Side chains at the interface of a minibinder and an ABM domain protein

The target was an ABM domain-containing protein from Pseudomonadota, possibly a single domain of it: MTTGTNMINVLTRFKAQSGKEKALLELLKSLVQPTRNELGCVKYELHQENEKQGHFIFIKSFVDHAAFEKHQNTGHFKRLKKEMPELIAQEPEIIILSRHA

The starting design was a helical minibinder of 94 residues: MTFLEEILELLNATRRAKRLVGQGGGSRRRTRALLRAARRYLRRLRREYPENAETVDELERALRRAERMFRRATGRRGYRAALRYFALSIAFFL

Modelled complex:
Amino acid sequence: MTTGTNMINVLTRFKAQSGKEKALLELLKSLVQPTRNELGCVKYELHQENEKQGHFIFIKSFVDHAAFEKHQNTGHFKRLKKEMPELIAQEPEIIILSRHA
Amino acid sequence: MTFLEEILELLNATRRAKRLVGQGGGSRRRTRALLRAARRYLRRLRREYPENAETVDELERALRRAERMFRRATGRRGYRAALRYFALSIAFFL
């Protein structure tokens, strides 16, 4: 009755500044494996939107809010926080999701 | 409504204000209004979500910095910069 009801499911969309697409991609890629190694990480996938150079999406799931907060305090996330602002064209777009299947 | 959904609402309101400031007209007044509304909003969140007090503390610190940027700003670009800073600060909790 309780499995998955506390899960955090988030989609985050990034748009790179013109000329910063490769740099942003490399930064985002650097998060994938370290995040997947976190105990509470269920899913952490990096995608690029078809036919949209420099438009990237993370699809992320964490077992609960506490796991999500721990993720935000990791070294790899702190690096993202420090380096991302000069690479993105706008604030990330964020969609909170409920899984139905 | 969950805490994350409340934080997303604050982010979206901040982004809307930033867009409108970029379009001109009342840019200083609009920026001040958003920052004041954000302060009231965070006070409510602290009350309603005491278990998330650390996050609210961090957002209040970010808001204070955005308010300082606003006070130093002399035009639309500065107002947008304050709102962009606050929006990015919120986004890191999502």

The site spanned helices, strands and loops of the target. The helices supplied H65, F68, E69, Q72, F77, K81, M84 and P85, the strands I8, V10, K60, E93, I94 and I96, and the loops I88, E91 and P92. All structures and effects on binding described here were computed by a prediction model, not measured.

At the start, the binder's helix 1 placed L4 against target I8, H65 and F68, L8 against I94 and I96, and K18 in a salt bridge with E91. On helix 4, binder R84, A87 and L88 covered the area around target P85 and E91, while binder F92 lay against F77, K81 and M84. The backbone at the binder's end hydrogen-bonded to target Q72 and K60. Each mutant was compared with the reference, meaning the best design up to that point.

F3D, in helix 1, made the design far less likely to bind, by the model. Binder F3 had only grazed target H65, yet with aspartate there the binder could not be placed with confidence. A negative charge near target E69 may have been unfavorable, but so light a contact does not explain the size of the drop.

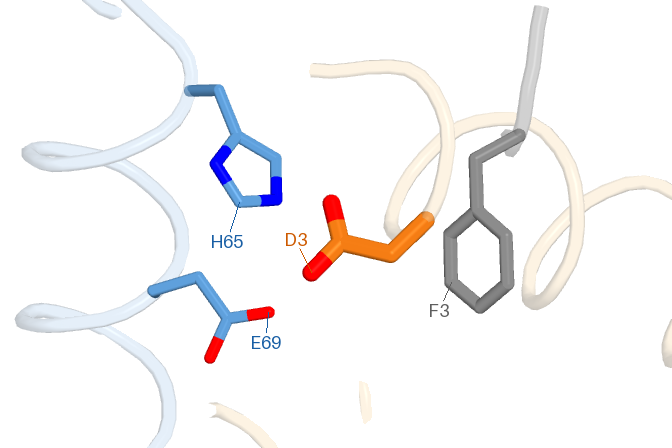
F3D beside target H65 and E69, with the old side chain in gray, the new one in orange and target residues in blue. The close-ups each come from a single predicted structure, whose polar contacts are dashed; the text counts only contacts that most of the models share.

A87K, in helix 4, was predicted to diminish binding greatly. The alanine had rested against target E91, and the mutant had no reliable docked arrangement. Lysine can pair with glutamate, but it needs room to do so, and this spot may have been too tight for a long side chain.

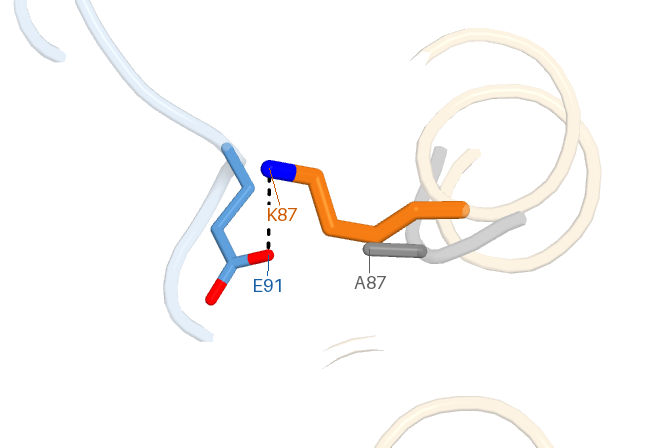
A87K shown with target E91.

L8V left predicted binding about the same. Leucine had reached from helix 1 to target I94 and I96, whereas the shorter valine met only I96. Binder L11 came into contact with I94, which may have made up the difference. The starting design remained the reference.

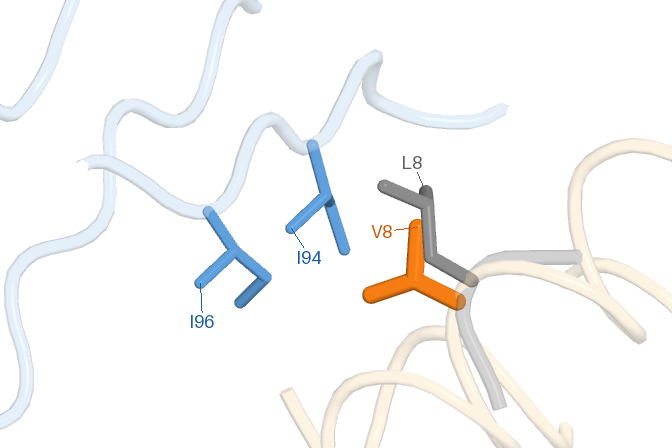
L8V shown with target I94 and I96.

With N52H, the design was more likely to bind, by the model, and this mutant became the reference. The asparagine, in a binder loop, had scarcely reached target H65 and E69. Histidine lay against H65 and hydrogen-bonded to E69, so its ring plausibly closed a gap. Elsewhere, binder R15 gained a salt bridge to target E91 and a hydrogen bond to the P92 backbone, while binder K18 sat less snugly against E91.

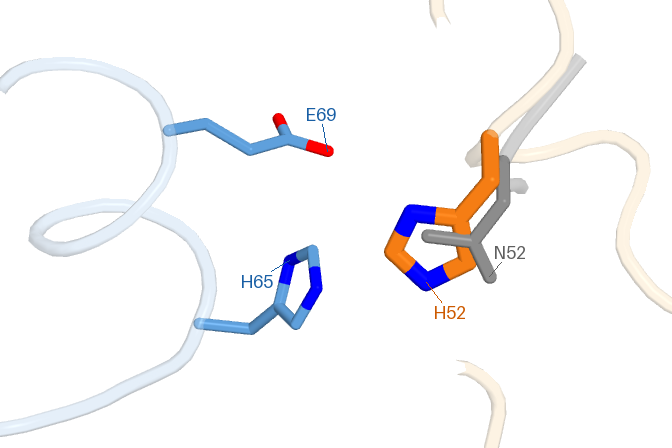
N52H shown with target H65 and E69.

T2S made no appreciable difference to predicted binding and was not kept. Neither small hydroxyl side chain held a steady contact from this loop at the binder's beginning. Binder R15 lost contact with target E93, at no evident cost.

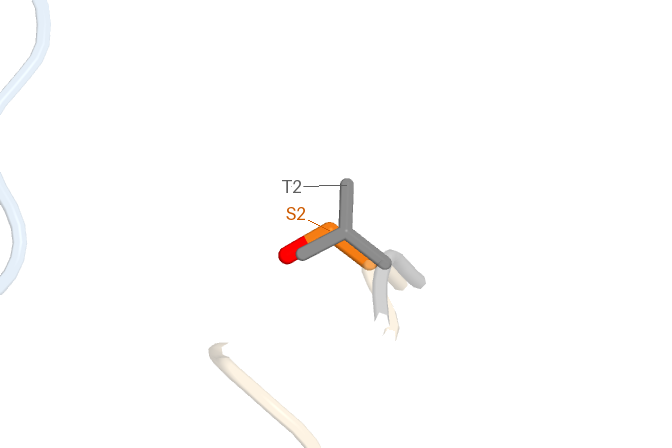
T2S, with no target residue near enough to be drawn.

F93K was predicted to boost binding and joined N52H in the reference. At the end of helix 4, both residues hydrogen-bonded to target Q72 through their backbone. Binder F92 gained contact with target P85, while binder R15 lost its links to E91 and P92. Lysine may have suited an exposed position better than a greasy ring, though the contacts at position 93 did not explain the gain.

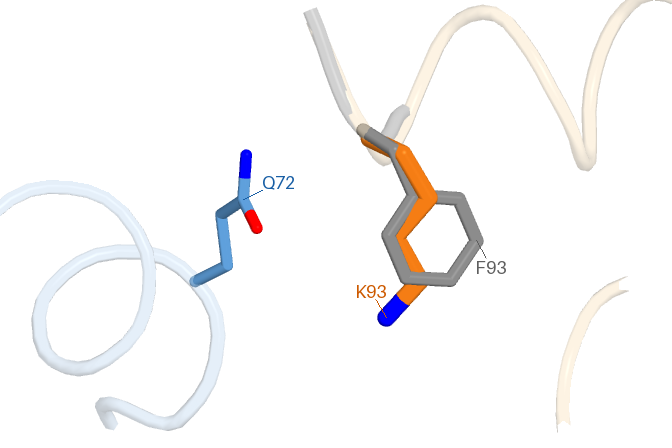
F93K shown with target Q72.

The F92Y mutant was about as likely to bind as the reference, by the model, and was set aside. Tyrosine kept this helix 4 position against target F77, K81 and M84, adding a hydrogen bond to the K81 backbone but giving up P85. Either aromatic ring seemed able to cover this largely nonpolar patch.

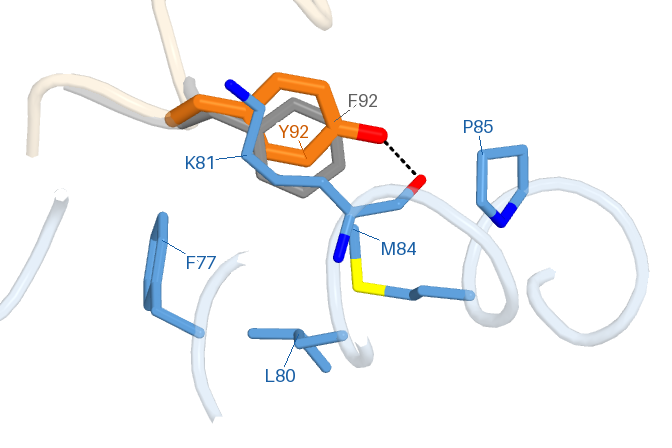
F92Y among target F77, L80, K81, M84 and P85.

H52F left the modelled chance of binding essentially level, so histidine stayed. Phenylalanine preserved the loop's contact with target H65 but could not hydrogen-bond to E69. This suggests that the earlier gain over asparagine owed more to a ring against H65 than to the hydrogen bond.

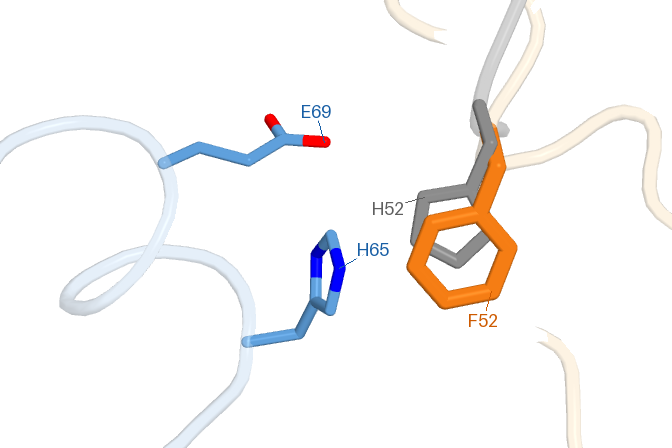
H52F shown with target H65 and E69.

K18S sharply diminished predicted binding. Lysine had stretched from helix 1 to lie along target E91 and pair with its charge, whereas serine made no lasting contact. Binder A87 and L88 also came away from E91, and binder R84 lost its hydrogen bond to the target P85 backbone. New contacts from binder R15 to E91 and P92 did not compensate. The lysine therefore appeared to help seat helix 4 as well as its own helix.

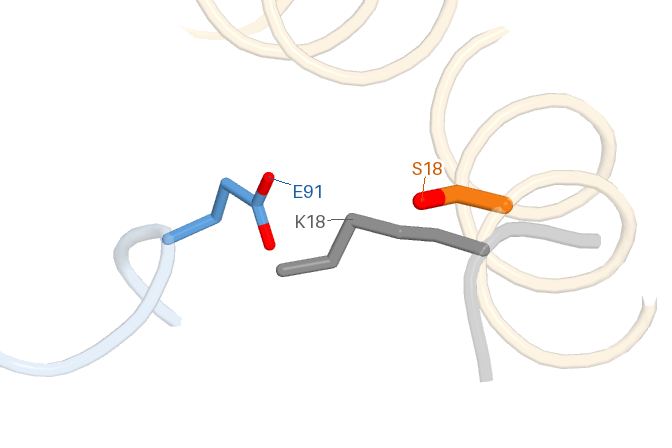
K18S shown with target E91.

By the model, L4S was far less likely to bind. Leucine had nestled among target I8, H65 and F68, but serine only brushed I96. The far end of the binder shifted too: its F92 left target P85 and its L94 lost the backbone bond to K60. Hydrogen bonds gained by binder R15 and F92 were not enough. A small polar residue probably left the hydrophobic surface under helix 1 uncovered.

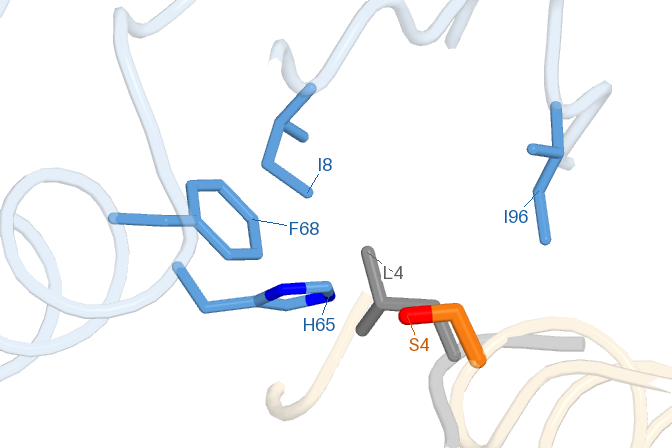
L4S among target I8, H65, F68 and I96.

L11Y boosted predicted binding and was carried forward with N52H+F93K. Leucine, on helix 1, had only skimmed target P92 and I94. Tyrosine settled against E91 and I94 and hydrogen-bonded to the P92 backbone, so its longer reach and polar tip seemed to fit this junction of loop and strand. Binder R84 gained a salt bridge to target E91, and binder R15 also met that residue. Binder L4 traded target H65 for I96, while binder A87 and F92 lost contact with E91 and P85, respectively.

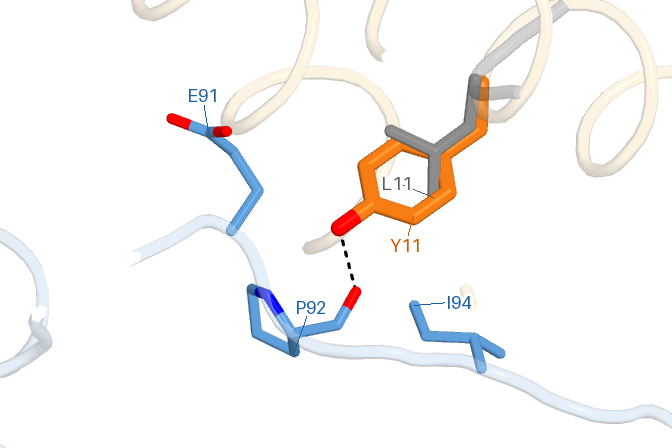
L11Y shown with target E91, P92 and I94.

A91F was predicted neither to boost nor to diminish binding, and was not adopted. The alanine on helix 4 had hardly reached target I94, while phenylalanine touched T12, F14, M84, P92 and I94. The contacts do not explain why this broader coverage brought no benefit. Perhaps the cost of fitting the ring offset its burial.

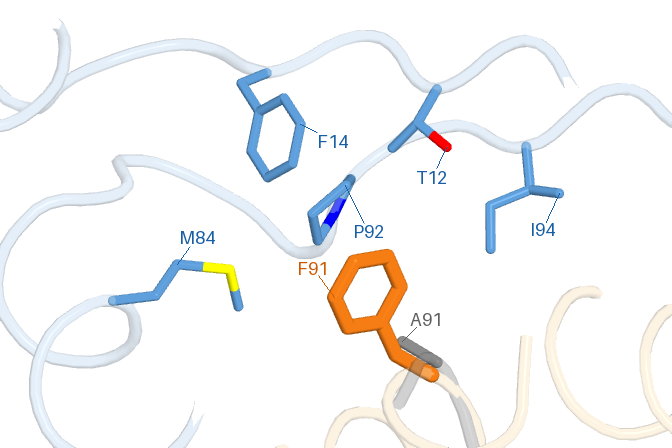
A91F among target T12, F14, M84, P92 and I94.

H52F, now made in the reference containing Y11, again left predicted binding unchanged. As before, the ring stayed against target H65 and the hydrogen bond to E69 disappeared. That bond thus looked dispensable in both backgrounds, although the reference kept histidine.

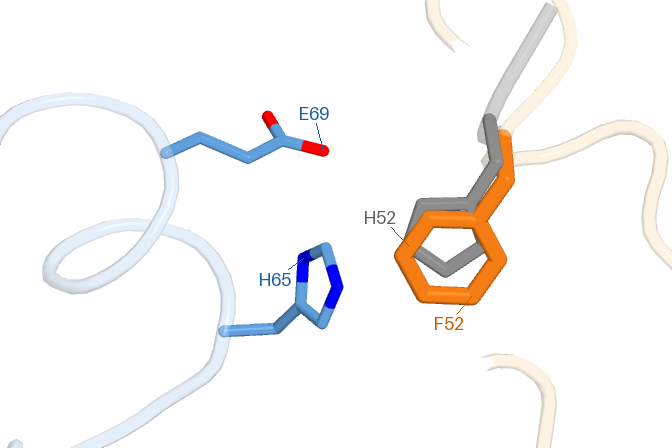
H52F in the Y11 background, shown with target H65 and E69.

With K93H, binding was about equally likely, by the model, and lysine was retained. The backbone hydrogen bond to target Q72 persisted, as it had with phenylalanine. Since histidine is mostly neutral, the advantage over phenylalanine may have come from polarity more than from positive charge.

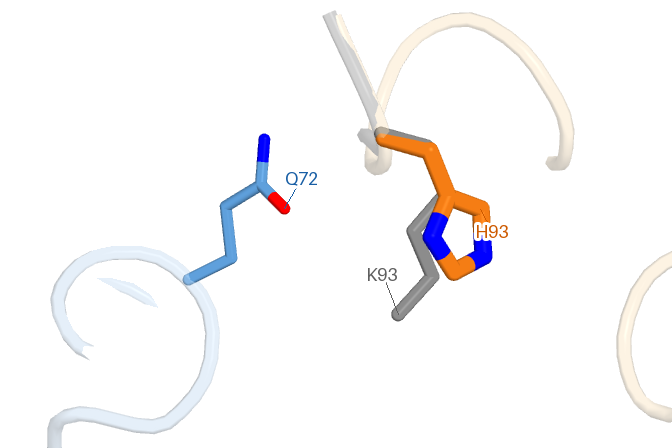
K93H shown with target Q72.

F92E was predicted to diminish binding. Glutamate stayed against target K81 and formed a salt bridge with it, but lost the ring's contacts with F77 and M84. Given that tyrosine was tolerated, the likely reason is that a surface charge pair could not replace aromatic coverage of these nonpolar residues.

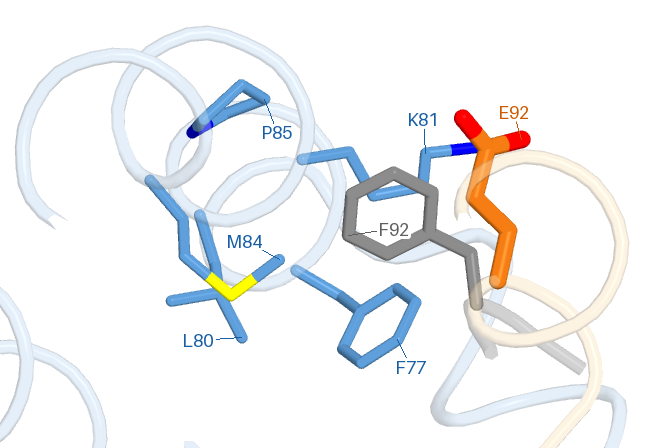
F92E among target F77, L80, K81, M84 and P85.

L4E made binding less likely, by the model. Glutamate still touched target I8 and hydrogen-bonded to H65, but gave up F68 and I96. Binder T55 gained a hydrogen bond to target E69, while binder E54 came close to that same negative charge. As with serine, a polar side chain seemed a poor substitute for leucine on this hydrophobic surface.

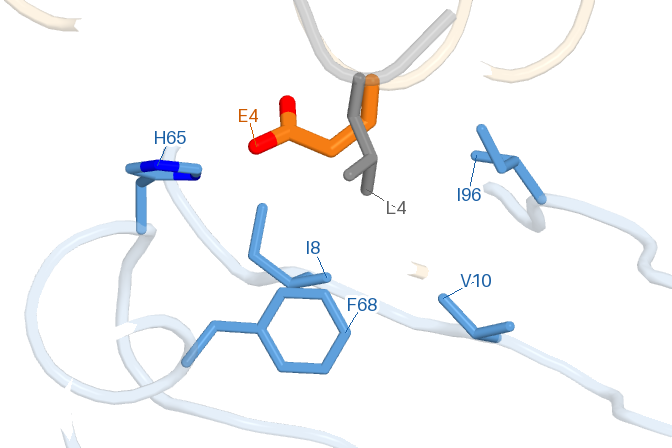
L4E among target I8, V10, H65, F68 and I96.

Predicted binding held steady with R15K, and the reference was unchanged. Arginine, on helix 1, had lain against target E91 and E93. Lysine kept E91, lost E93 and hydrogen-bonded to the P92 backbone, apparently an even exchange between long, positive side chains.

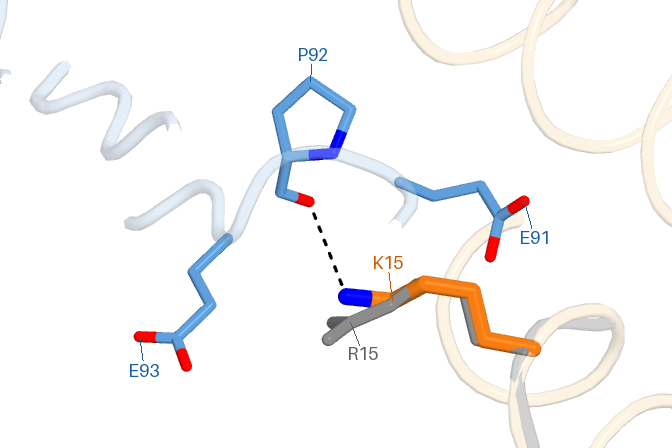
R15K shown with target E91, P92 and E93.

L88W diminished predicted binding. Leucine, on helix 4, had contacted target P85 and E91, and tryptophan added M84, I88 and P92. However, binder R84 lost both its hydrogen bond to the P85 backbone and its salt bridge to E91. Binder R15 also left E91, although binder A87 returned to it. The bulky ring probably displaced neighbors whose interactions were worth more than its own.

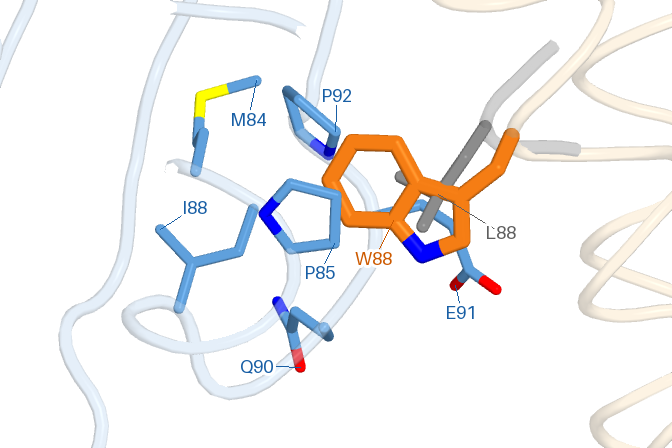
L88W among target M84, P85, I88, Q90, E91 and P92.

R15I was no more or less likely to bind, by the model, and arginine stayed. Isoleucine touched target E91 but not E93, and binder Y11 lost its contact with E91. With both lysine and isoleucine tolerated, position 15 did not seem to need a positive charge, despite the acidic residues facing it.

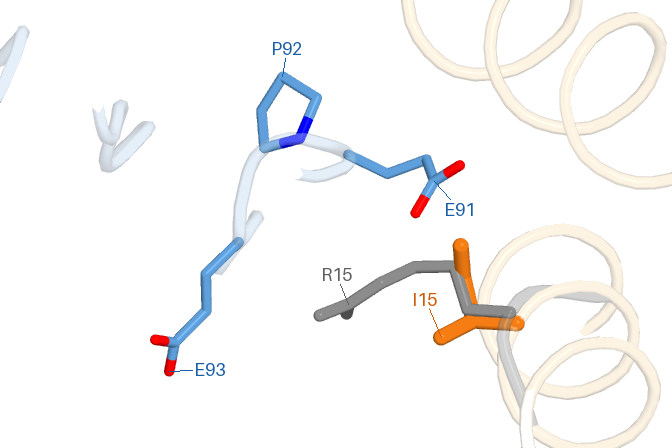
R15I shown with target E91, P92 and E93.

The best design overall carried L11Y+N52H+F93K and was far more likely to bind than the start, by the model, with a confidently predicted interface: MTFLEEILELYNATRRAKRLVGQGGGSRRRTRALLRAARRYLRRLRREYPEHAETVDELERALRRAERMFRRATGRRGYRAALRYFALSIAFKL

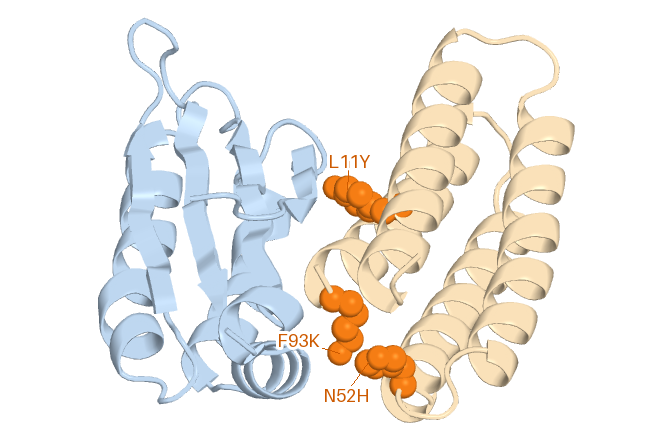
The whole final complex, with the target in pale blue, the binder in pale orange and side chains that differ from the start as orange spheres.

For this target, the predictions favored hydrophobic anchors together with a well-placed charge. They preferred leucine at binder position 4, against target I8, F68 and I96, and an aromatic ring at position 92, against F77, K81 and M84. Target E91 was the polar center of the site, forming salt bridges with binder K18 and R84, and lysine at 18 was strongly preferred to serine. The model also favored tyrosine at binder position 11, reaching the target P92 backbone, a histidine or phenylalanine ring at 52, beside target H65, and lysine or histidine at 93. Binder positions 2, 8, 15 and 91 accepted the replacements tried.

The changes to avoid in the binder, by the same predictions, were polar residues at 4, acidic residues at 3 or 92, a short neutral residue at 18, lysine in place of the small A87 and tryptophan in place of L88. An added contact or salt bridge was no assurance of better predicted binding, especially when it came at the expense of the hydrophobic anchors or the network around target E91.